# Substitutions in a nanobody against a bacterial N-acetyltransferase

The target is a bacterial N-acetyltransferase: MLPADLSATAVVHRSAFARQKLSIEWLTATLNAHPRFLCYLAEEQGKVVGYILWAQKSGFRDQVVLELDQIAVLPDLRGQGVGRALIDQSLPMVKAALAQQGSTLKHIVVSTRADNHAQRLYRDAFGAAVVATISDLYSADEVFMVARNTPL

The starting nanobody, numbered sequentially along its chain, is: QVQLQESGGGLVQAGGSLRLSCAASGHTSSIDRIGWFRQAPGKEREFVGAIKWSDGSASYADSVKDRFTISRDNAKNTVYLEMNNLKPEDTAVYYCAAQGKIRVRNYDGNGYAYWGQGTQVTVSS

Backbone model:
């Protein structure tokens, strides 16, 4: 993700997170936090169709716990493999970026609503499993998922 | 999702010819382009050429443009690099790489997400 991509990426953010405000400002702040956040986008025929934000949850350590902070896909392109492509293609790039800082990937963590179908995506793409459920955290139950000692 | 395997490397005399193969497997319908790259000892990896999966149109680096040809066999999910009039400067490990129709990128990526393990080409005087 480059500064020039922010306007197109903000369209994806607004469409995926309809209750949130200031999409450009939020994405700009996230991009400027590099390498604490590692930001990737998906293109199809030159159009931005999705993005993924990875966060170094544990800080800049030798063995990093990585968080999937956000993943978003344009609504009309959902169910077409964009979310899976974002994960599968960006994780090797994240591992390379961590190696440049002298780090390895230990665990991947992600939280989502208990009723969210994204759990299947995280399980299938990087082997995440539910390790805790917090009842009524925001507006519904939230699950915390962990992929331990993630292979390439 | 996409696995690539190069073959056909070896030792060849200067002025000779060699054909490399890149066999694609897995989710091959998601491929947009196959590129060829090479890395000589002590040098950075460089682009050699690429072919568009759908129509077979190819592009080449200037250093190889008149000597190398890239082609695709639609039935075998295989891309070929034909190298003619080989020079000692062509000695390198050759890699094929794939760019998806859904291309994921960051600051520095050229969008080649899938890589083969490489095949050695050695051109003797």

All structures here are computed, so every effect on binding is a prediction rather than a measurement.

## CDR3 and its flanks

The binder's Asn106, in the CDR3 loop, rests against target Tyr40, while its Tyr114 grazes target Gln89. Is pairing Asn106Glu with Tyr114Phe predicted to help, hurt or be neutral?

It helps, and this mutant becomes the incumbent, the design on which further substitutions are made. Glu106 keeps the Tyr40 contact, Phe114 settles against Gln89, and binder Tyr107 gains contacts with target Asp5 and Cys39 and a hydrogen bond to Thr9. The loop may be better seated, though neither substitution can be credited alone.

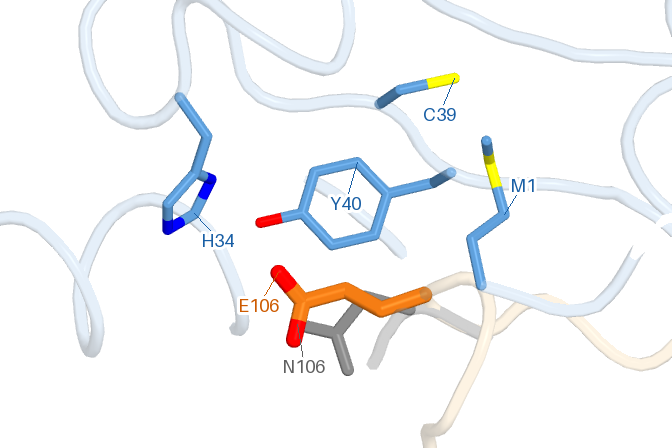
Asn106Glu, with the old side chain gray, the new one orange, and target Met1, His34, Cys39 and Tyr40 blue. The close-ups each come from a single predicted structure, whose polar contacts are dashed; the description keeps to bonds found in a majority of the models.

Binder Tyr107 now lies against target Asp5, Leu31, Cys39 and Leu41 and hydrogen-bonds to Thr9. Is predicted binding better after Tyr107Pro, or not?

No, it's worse. Proline only brushes target Leu2, and binder Arg103 loses its salt bridge to target Glu43 as other contacts shift. Proline's small, rigid ring probably both vacates space and reshapes the loop.

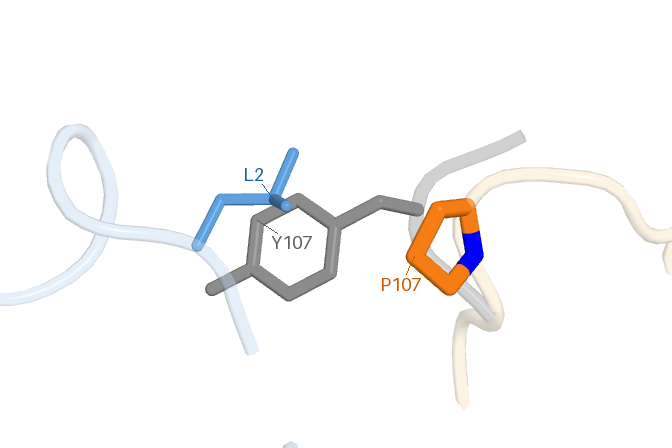
Tyr107Pro near target Leu2, with the old binder laid onto the new pose.

Binder Tyr112 makes only glancing contact with target Met93. What's the predicted verdict on Tyr112Glu?

Unfavorable: much weaker binding. The nanobody can no longer be placed reliably on the target. So faint a contact doesn't explain this, but the aromatic ring may support the loop's own shape.

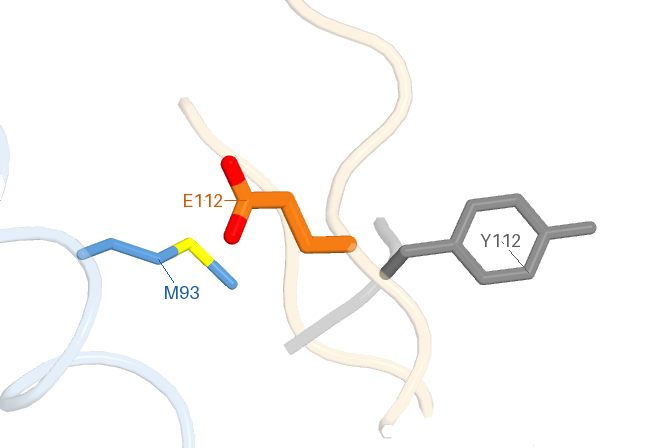
Tyr112Glu beside target Met93.

Next to Tyr112 and its faint Met93 contact, binder Ala113 sits against target Gln89. In the computational model, do Tyr112Val and Ala113Ser together tighten or loosen the complex?

They loosen it greatly. Ser113 adds a hydrogen bond to Gln89, but Val112 has no lasting target contact, and binder Tyr107 lets go of target Asp5, Thr9 and Leu31. Losing the ring at 112 may again disturb the loop, although serine could share the blame.

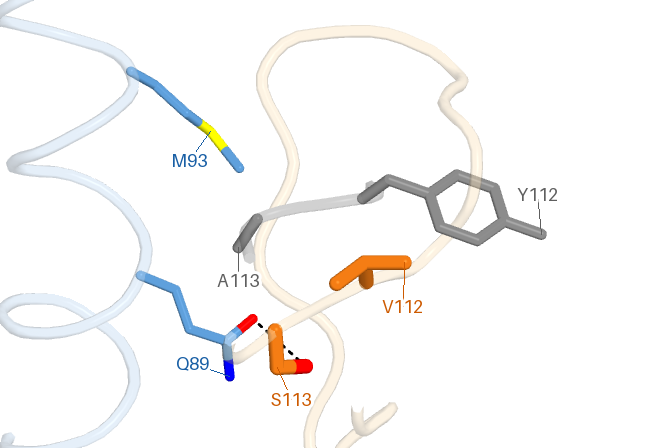
Tyr112Val and Ala113Ser with target Gln89 and Met93.

Binder Arg105 forms salt bridges with target Asp5 and Glu43 and a backbone hydrogen bond with Leu41, while Tyr112 skims target Met93. How does Arg105Val with Tyr112Leu rate: helpful, harmful or neutral?

It badly hurts predicted binding, leaving no dependable bound arrangement. Valine cannot pair with the two acids, and the ring at 112 is gone too, so either loss could be responsible.

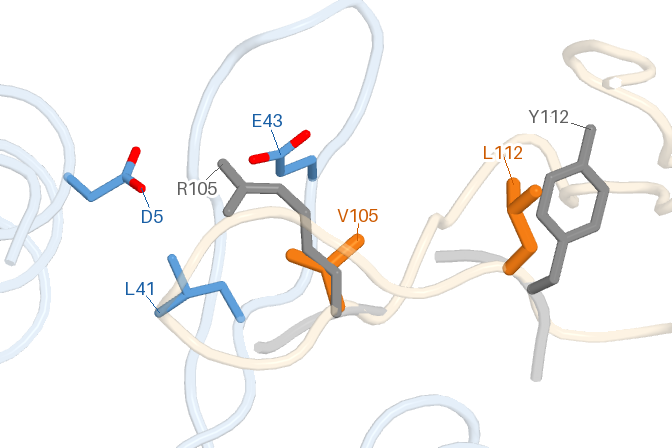
Arg105Val and Tyr112Leu with target Asp5, Leu41 and Glu43.

## Around target Leu31 and Gln89

The incumbent's Tyr107 spans target Asp5, Thr9, Leu31, Cys39 and Leu41. Is binding expected to be better after Tyr107Thr?

No, it is expected to be worse. Threonine touches target Leu2 instead, and the salt bridge from binder Arg103 to target Glu43 disappears. It keeps a hydroxyl but seems too short to cover the same patch.

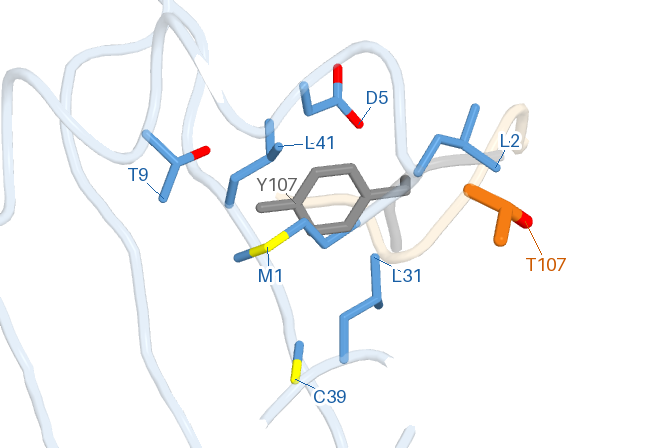
Tyr107Thr amid target residues including Leu2, Thr9, Leu31 and Leu41.

Binder Gly100 has only marginal contact with target Gln89. What's the modelled verdict on Gly100Asn?

Unfavorable: far weaker binding. Asparagine engages Gln89 no more than glycine does, while binder Tyr107 loses target Asp5, Thr9 and Leu31. This polar side chain may shift the loop without offering a useful contact in return.

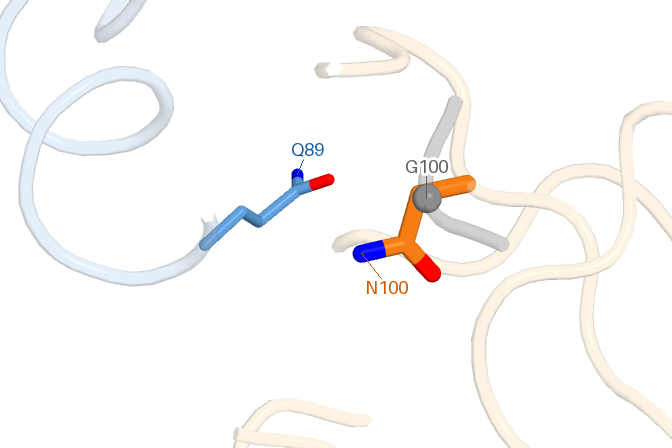
Gly100Asn beside target Gln89.

Binder Tyr107 still covers the target's Leu31 patch and bonds to Thr9. Does Tyr107Asn tighten or loosen the modelled complex?

It loosens it. Asparagine trades those contacts for target Leu2, and a new backbone hydrogen bond between binder Glu106 and target Met1 does not make up the difference. A small polar group is probably a poor match for this largely nonpolar patch.

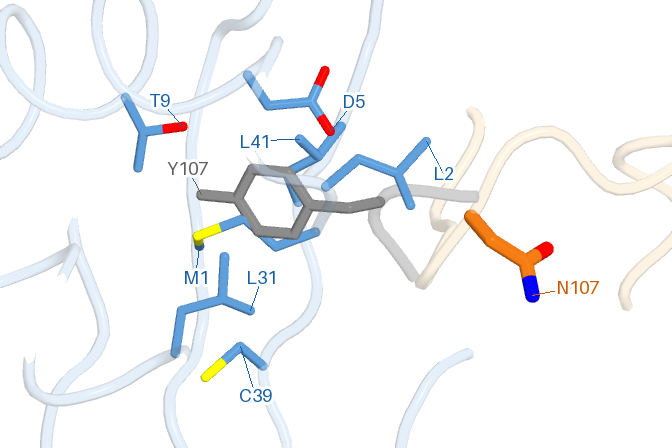
Tyr107Asn amid target residues including Leu2, Asp5, Leu31 and Cys39.

Binder Ser29, in CDR1, has no consistent contact with the target, whereas Tyr107 occupies that same patch. Is combining Ser29Asp with Tyr107Ile predicted to help, hurt or change nothing?

It helps, and both substitutions enter the incumbent. Ile107 nestles against target Met1 and Leu31, while Asp29 still finds no regular partner. Hydrophobic contact from isoleucine is the likelier cause, though an indirect contribution from Asp29 cannot be excluded.

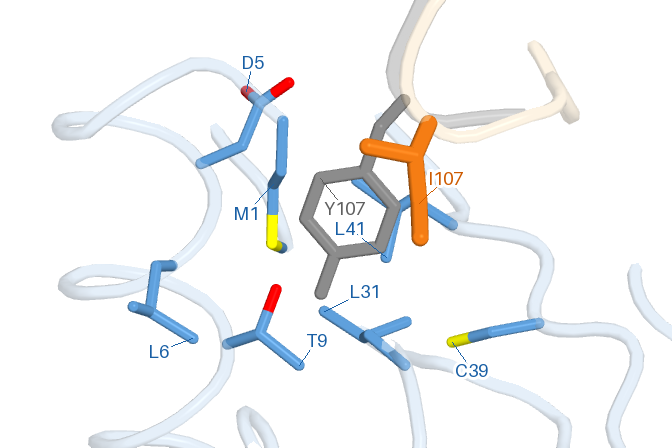
Tyr107Ile amid target residues including Met1, Leu6, Leu31 and Leu41.

## The target strand from Tyr40 to Glu43 and the neighboring helix

Binder Arg103 holds target Glu43 through a salt bridge and a backbone hydrogen bond, and Arg105 pairs with both Asp5 and Glu43. Is computed binding better after Arg103Phe and Arg105Lys, or not?

No, it's far worse. Lys105 preserves both salt bridges, and the backbone bonds survive, but Phe103 has no charge to offer Glu43. Binder Ile102 and Val104 lose target Ala85, and binder Asp108 comes near the like-charged target Asp5. Poorer charge matching is plausible, but the two substitutions cannot be separated.

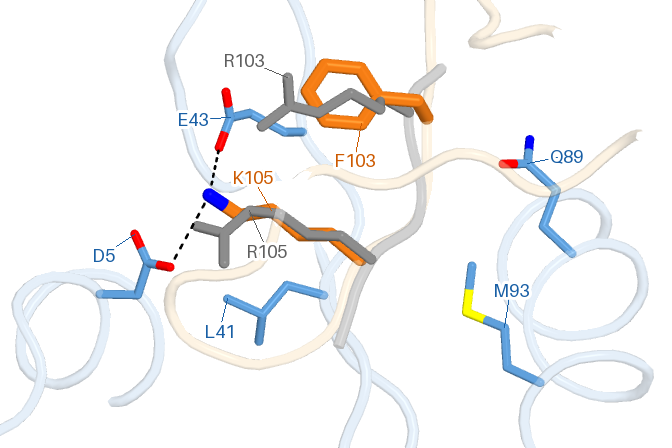
Arg103Phe and Arg105Lys with target residues including Asp5, Leu41 and Glu43.

Binder Glu106 leans on target Tyr40, and Tyr112 just reaches target Met93. What's the predicted verdict on Glu106Leu with Tyr112Leu?

Unfavorable: much weaker binding, with no trustworthy placement of the nanobody. Every mutant so far that lacks Tyr112 fares badly, so this says little about leucine at 106 itself.

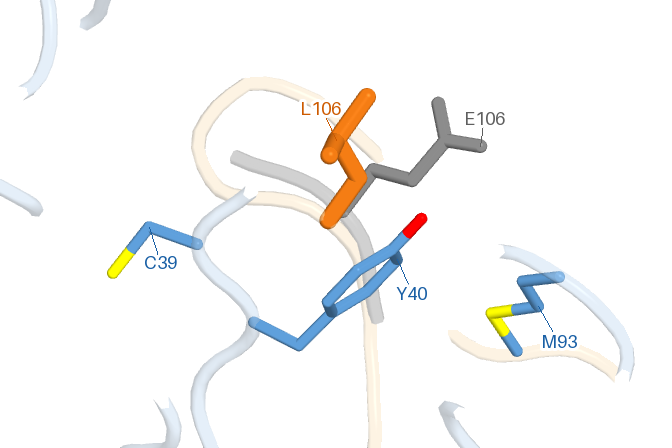
Glu106Leu with target Cys39, Tyr40 and Met93.

Binder Val104 fits among target Ala42, Ala85, Leu86 and Gln89, and its backbone hydrogen-bonds to Gln89. In the model, does Val104Ile tighten or loosen the complex?

It loosens the complex. Isoleucine keeps the same neighbors but loses the hydrogen bond, and binder Arg105 sits less snugly against target Glu43. The extra carbon probably crowds a site that valine already fills.

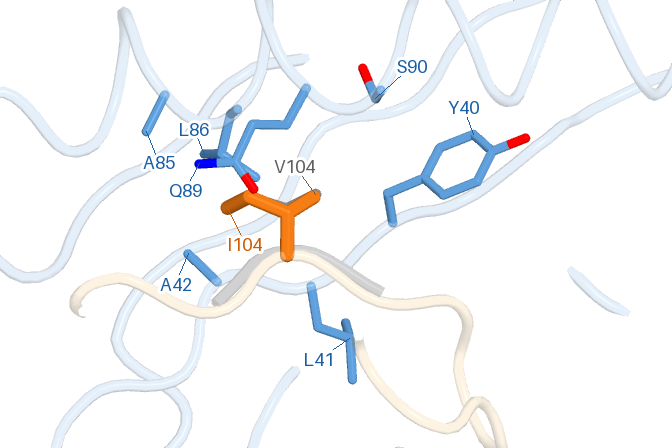
Val104Ile among target residues including Ala42, Ala85, Leu86 and Gln89.

In the present incumbent, Gly100 makes no sustained contact with the target. How does Gly100Met rate: helpful, harmful or neutral?

It helps predicted binding and is carried forward. Met100 lies against target Gln89. Its long, flexible, nonpolar side chain may reach a surface that asparagine could not use, although the two were tried in different incumbents.

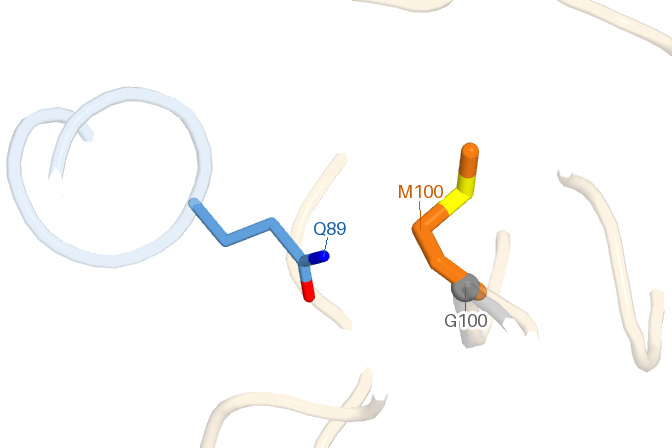
Gly100Met beside target Gln89.

Binder Arg103 pairs with target Glu43, and Val104 is tucked between target Ala42 and the helix carrying Leu86. Is binding predicted to be better after Arg103Leu and Val104His?

No, it's much worse, and the model settles on no convincing complex. Leucine removes a positive charge, while histidine brings a larger, polar ring to an apparently tight site. Either could do the damage.

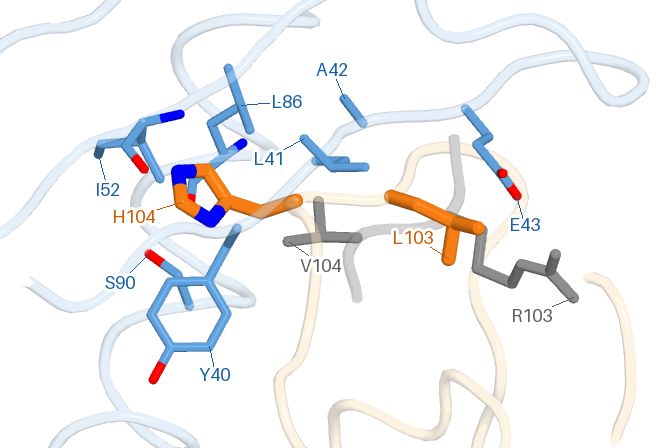
Arg103Leu and Val104His, laid onto the earlier design's pose, with target residues including Ala42, Glu43 and Leu86.

Binder Arg105 links target Asp5 and Glu43 while its backbone bonds to Leu41. What's the computed verdict on Arg105Thr?

Unfavorable: far weaker binding. Threonine retains the backbone bond but loses both salt bridges. As a lone substitution, it gives the clearest evidence that a long, positively charged side chain matters here.

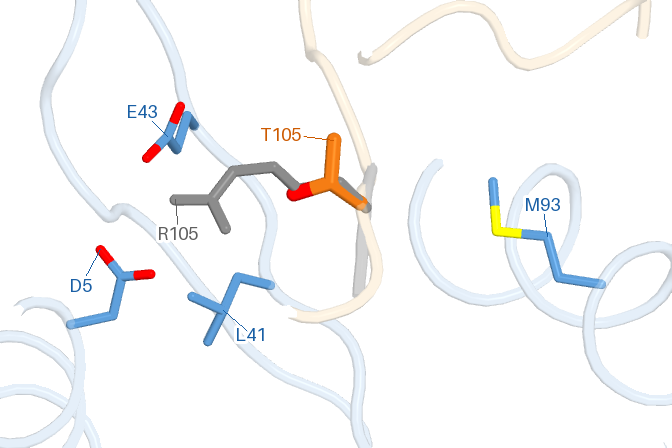
Arg105Thr with target Asp5, Leu41, Glu43 and Met93.

The incumbent keeps Arg105 between those acids and Ala113 against target Gln89. Do Arg105Asn and Ala113Tyr tighten or loosen the modelled complex?

They loosen it severely, and the nanobody's position becomes uncertain. Neutral asparagine cannot replace the salt bridges, which may be reason enough. The effect of a bulky residue at 113 remains unresolved.

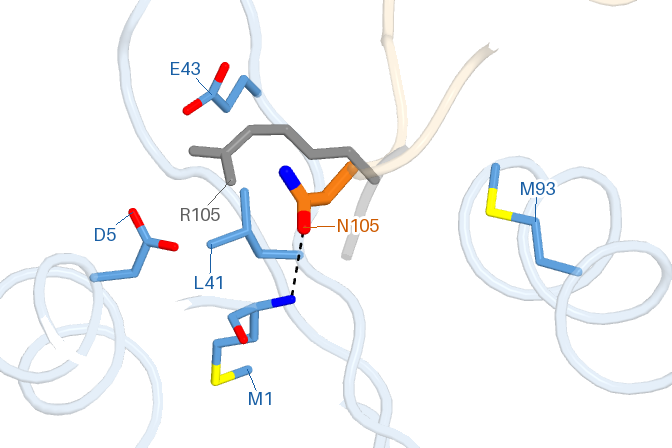
Arg105Asn with target residues including Asp5, Leu41 and Glu43.

## Beside target Leu41 and Gln89

In the incumbent, Ile107 now rests on target Leu41, and Phe114 on target Gln89. Is Ile107Val with Phe114Tyr predicted to help, hurt or be neutral?

It hurts a great deal. Val107 touches target Leu2 in place of Leu41, while Tyr114 stays against Gln89. Valine may be too short for its patch, but these modest shifts don't fully explain the drop, and the restored hydroxyl at 114 may contribute.

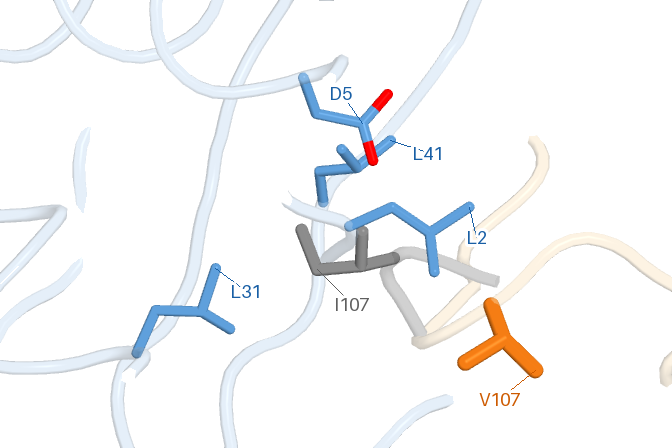
Ile107Val with target Leu2, Asp5, Leu31 and Leu41.

Starting again from binder Ile107 against target Leu41, is predicted binding better after Ile107Met, or not?

Not better; it is about the same, so the incumbent keeps isoleucine. Methionine reaches target Pro3, Asp5 and Leu31 as well as Leu41. The cost of ordering a more flexible side chain may offset the wider contact.

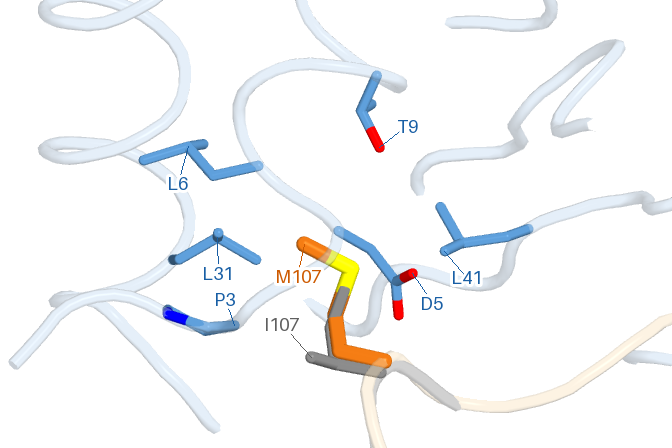
Ile107Met amid target residues including Pro3, Asp5, Leu31 and Leu41.

## The whole interface

The best design overall carries Ser29Asp, Gly100Met, Asn106Glu, Tyr107Ile and Tyr114Phe: QVQLQESGGGLVQAGGSLRLSCAASGHTDSIDRIGWFRQAPGKEREFVGAIKWSDGSASYADSVKDRFTISRDNAKNTVYLEMNNLKPEDTAVYYCAAQMKIRVREIDGNGYAFWGQGTQVTVSS

It is predicted to bind far better than the starting nanobody, with moderate confidence in the modelled interface.

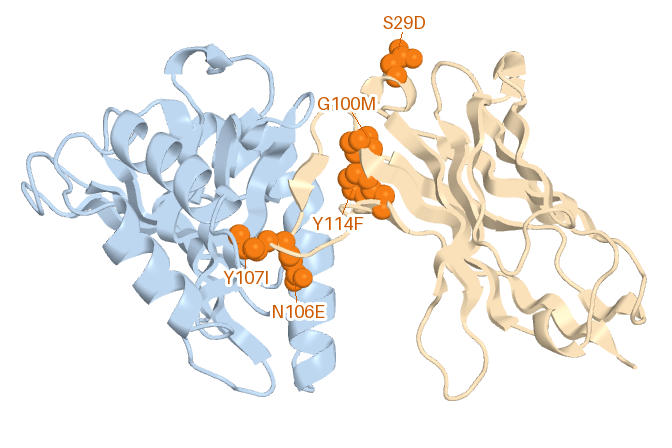
The final complex, with the target pale blue, the binder pale orange and side chains that differ from the start as orange spheres.

What does this target want from a binder? The predictions favor a CDR3 whose backbone pairs with the target strand at Leu41 and Glu43, with binder Arg103 and Arg105 supplying positive charge to target Glu43 and, for Arg105, Asp5. Binder Ile102 covers target Val82 and Ala85, and a compact valine at 104 fits between strand and helix.

Around that core, they favor a sizeable hydrophobic residue at binder position 107, such as isoleucine or methionine, with Met100, Ala113 and Phe114 gathered around target Gln89 and Glu106 against target Tyr40. Binder Tyr112 appears worth keeping despite its slight contact. The predictions argue against removing either positive charge, enlarging Val104, placing asparagine at 100, or putting proline or a short polar side chain at 107.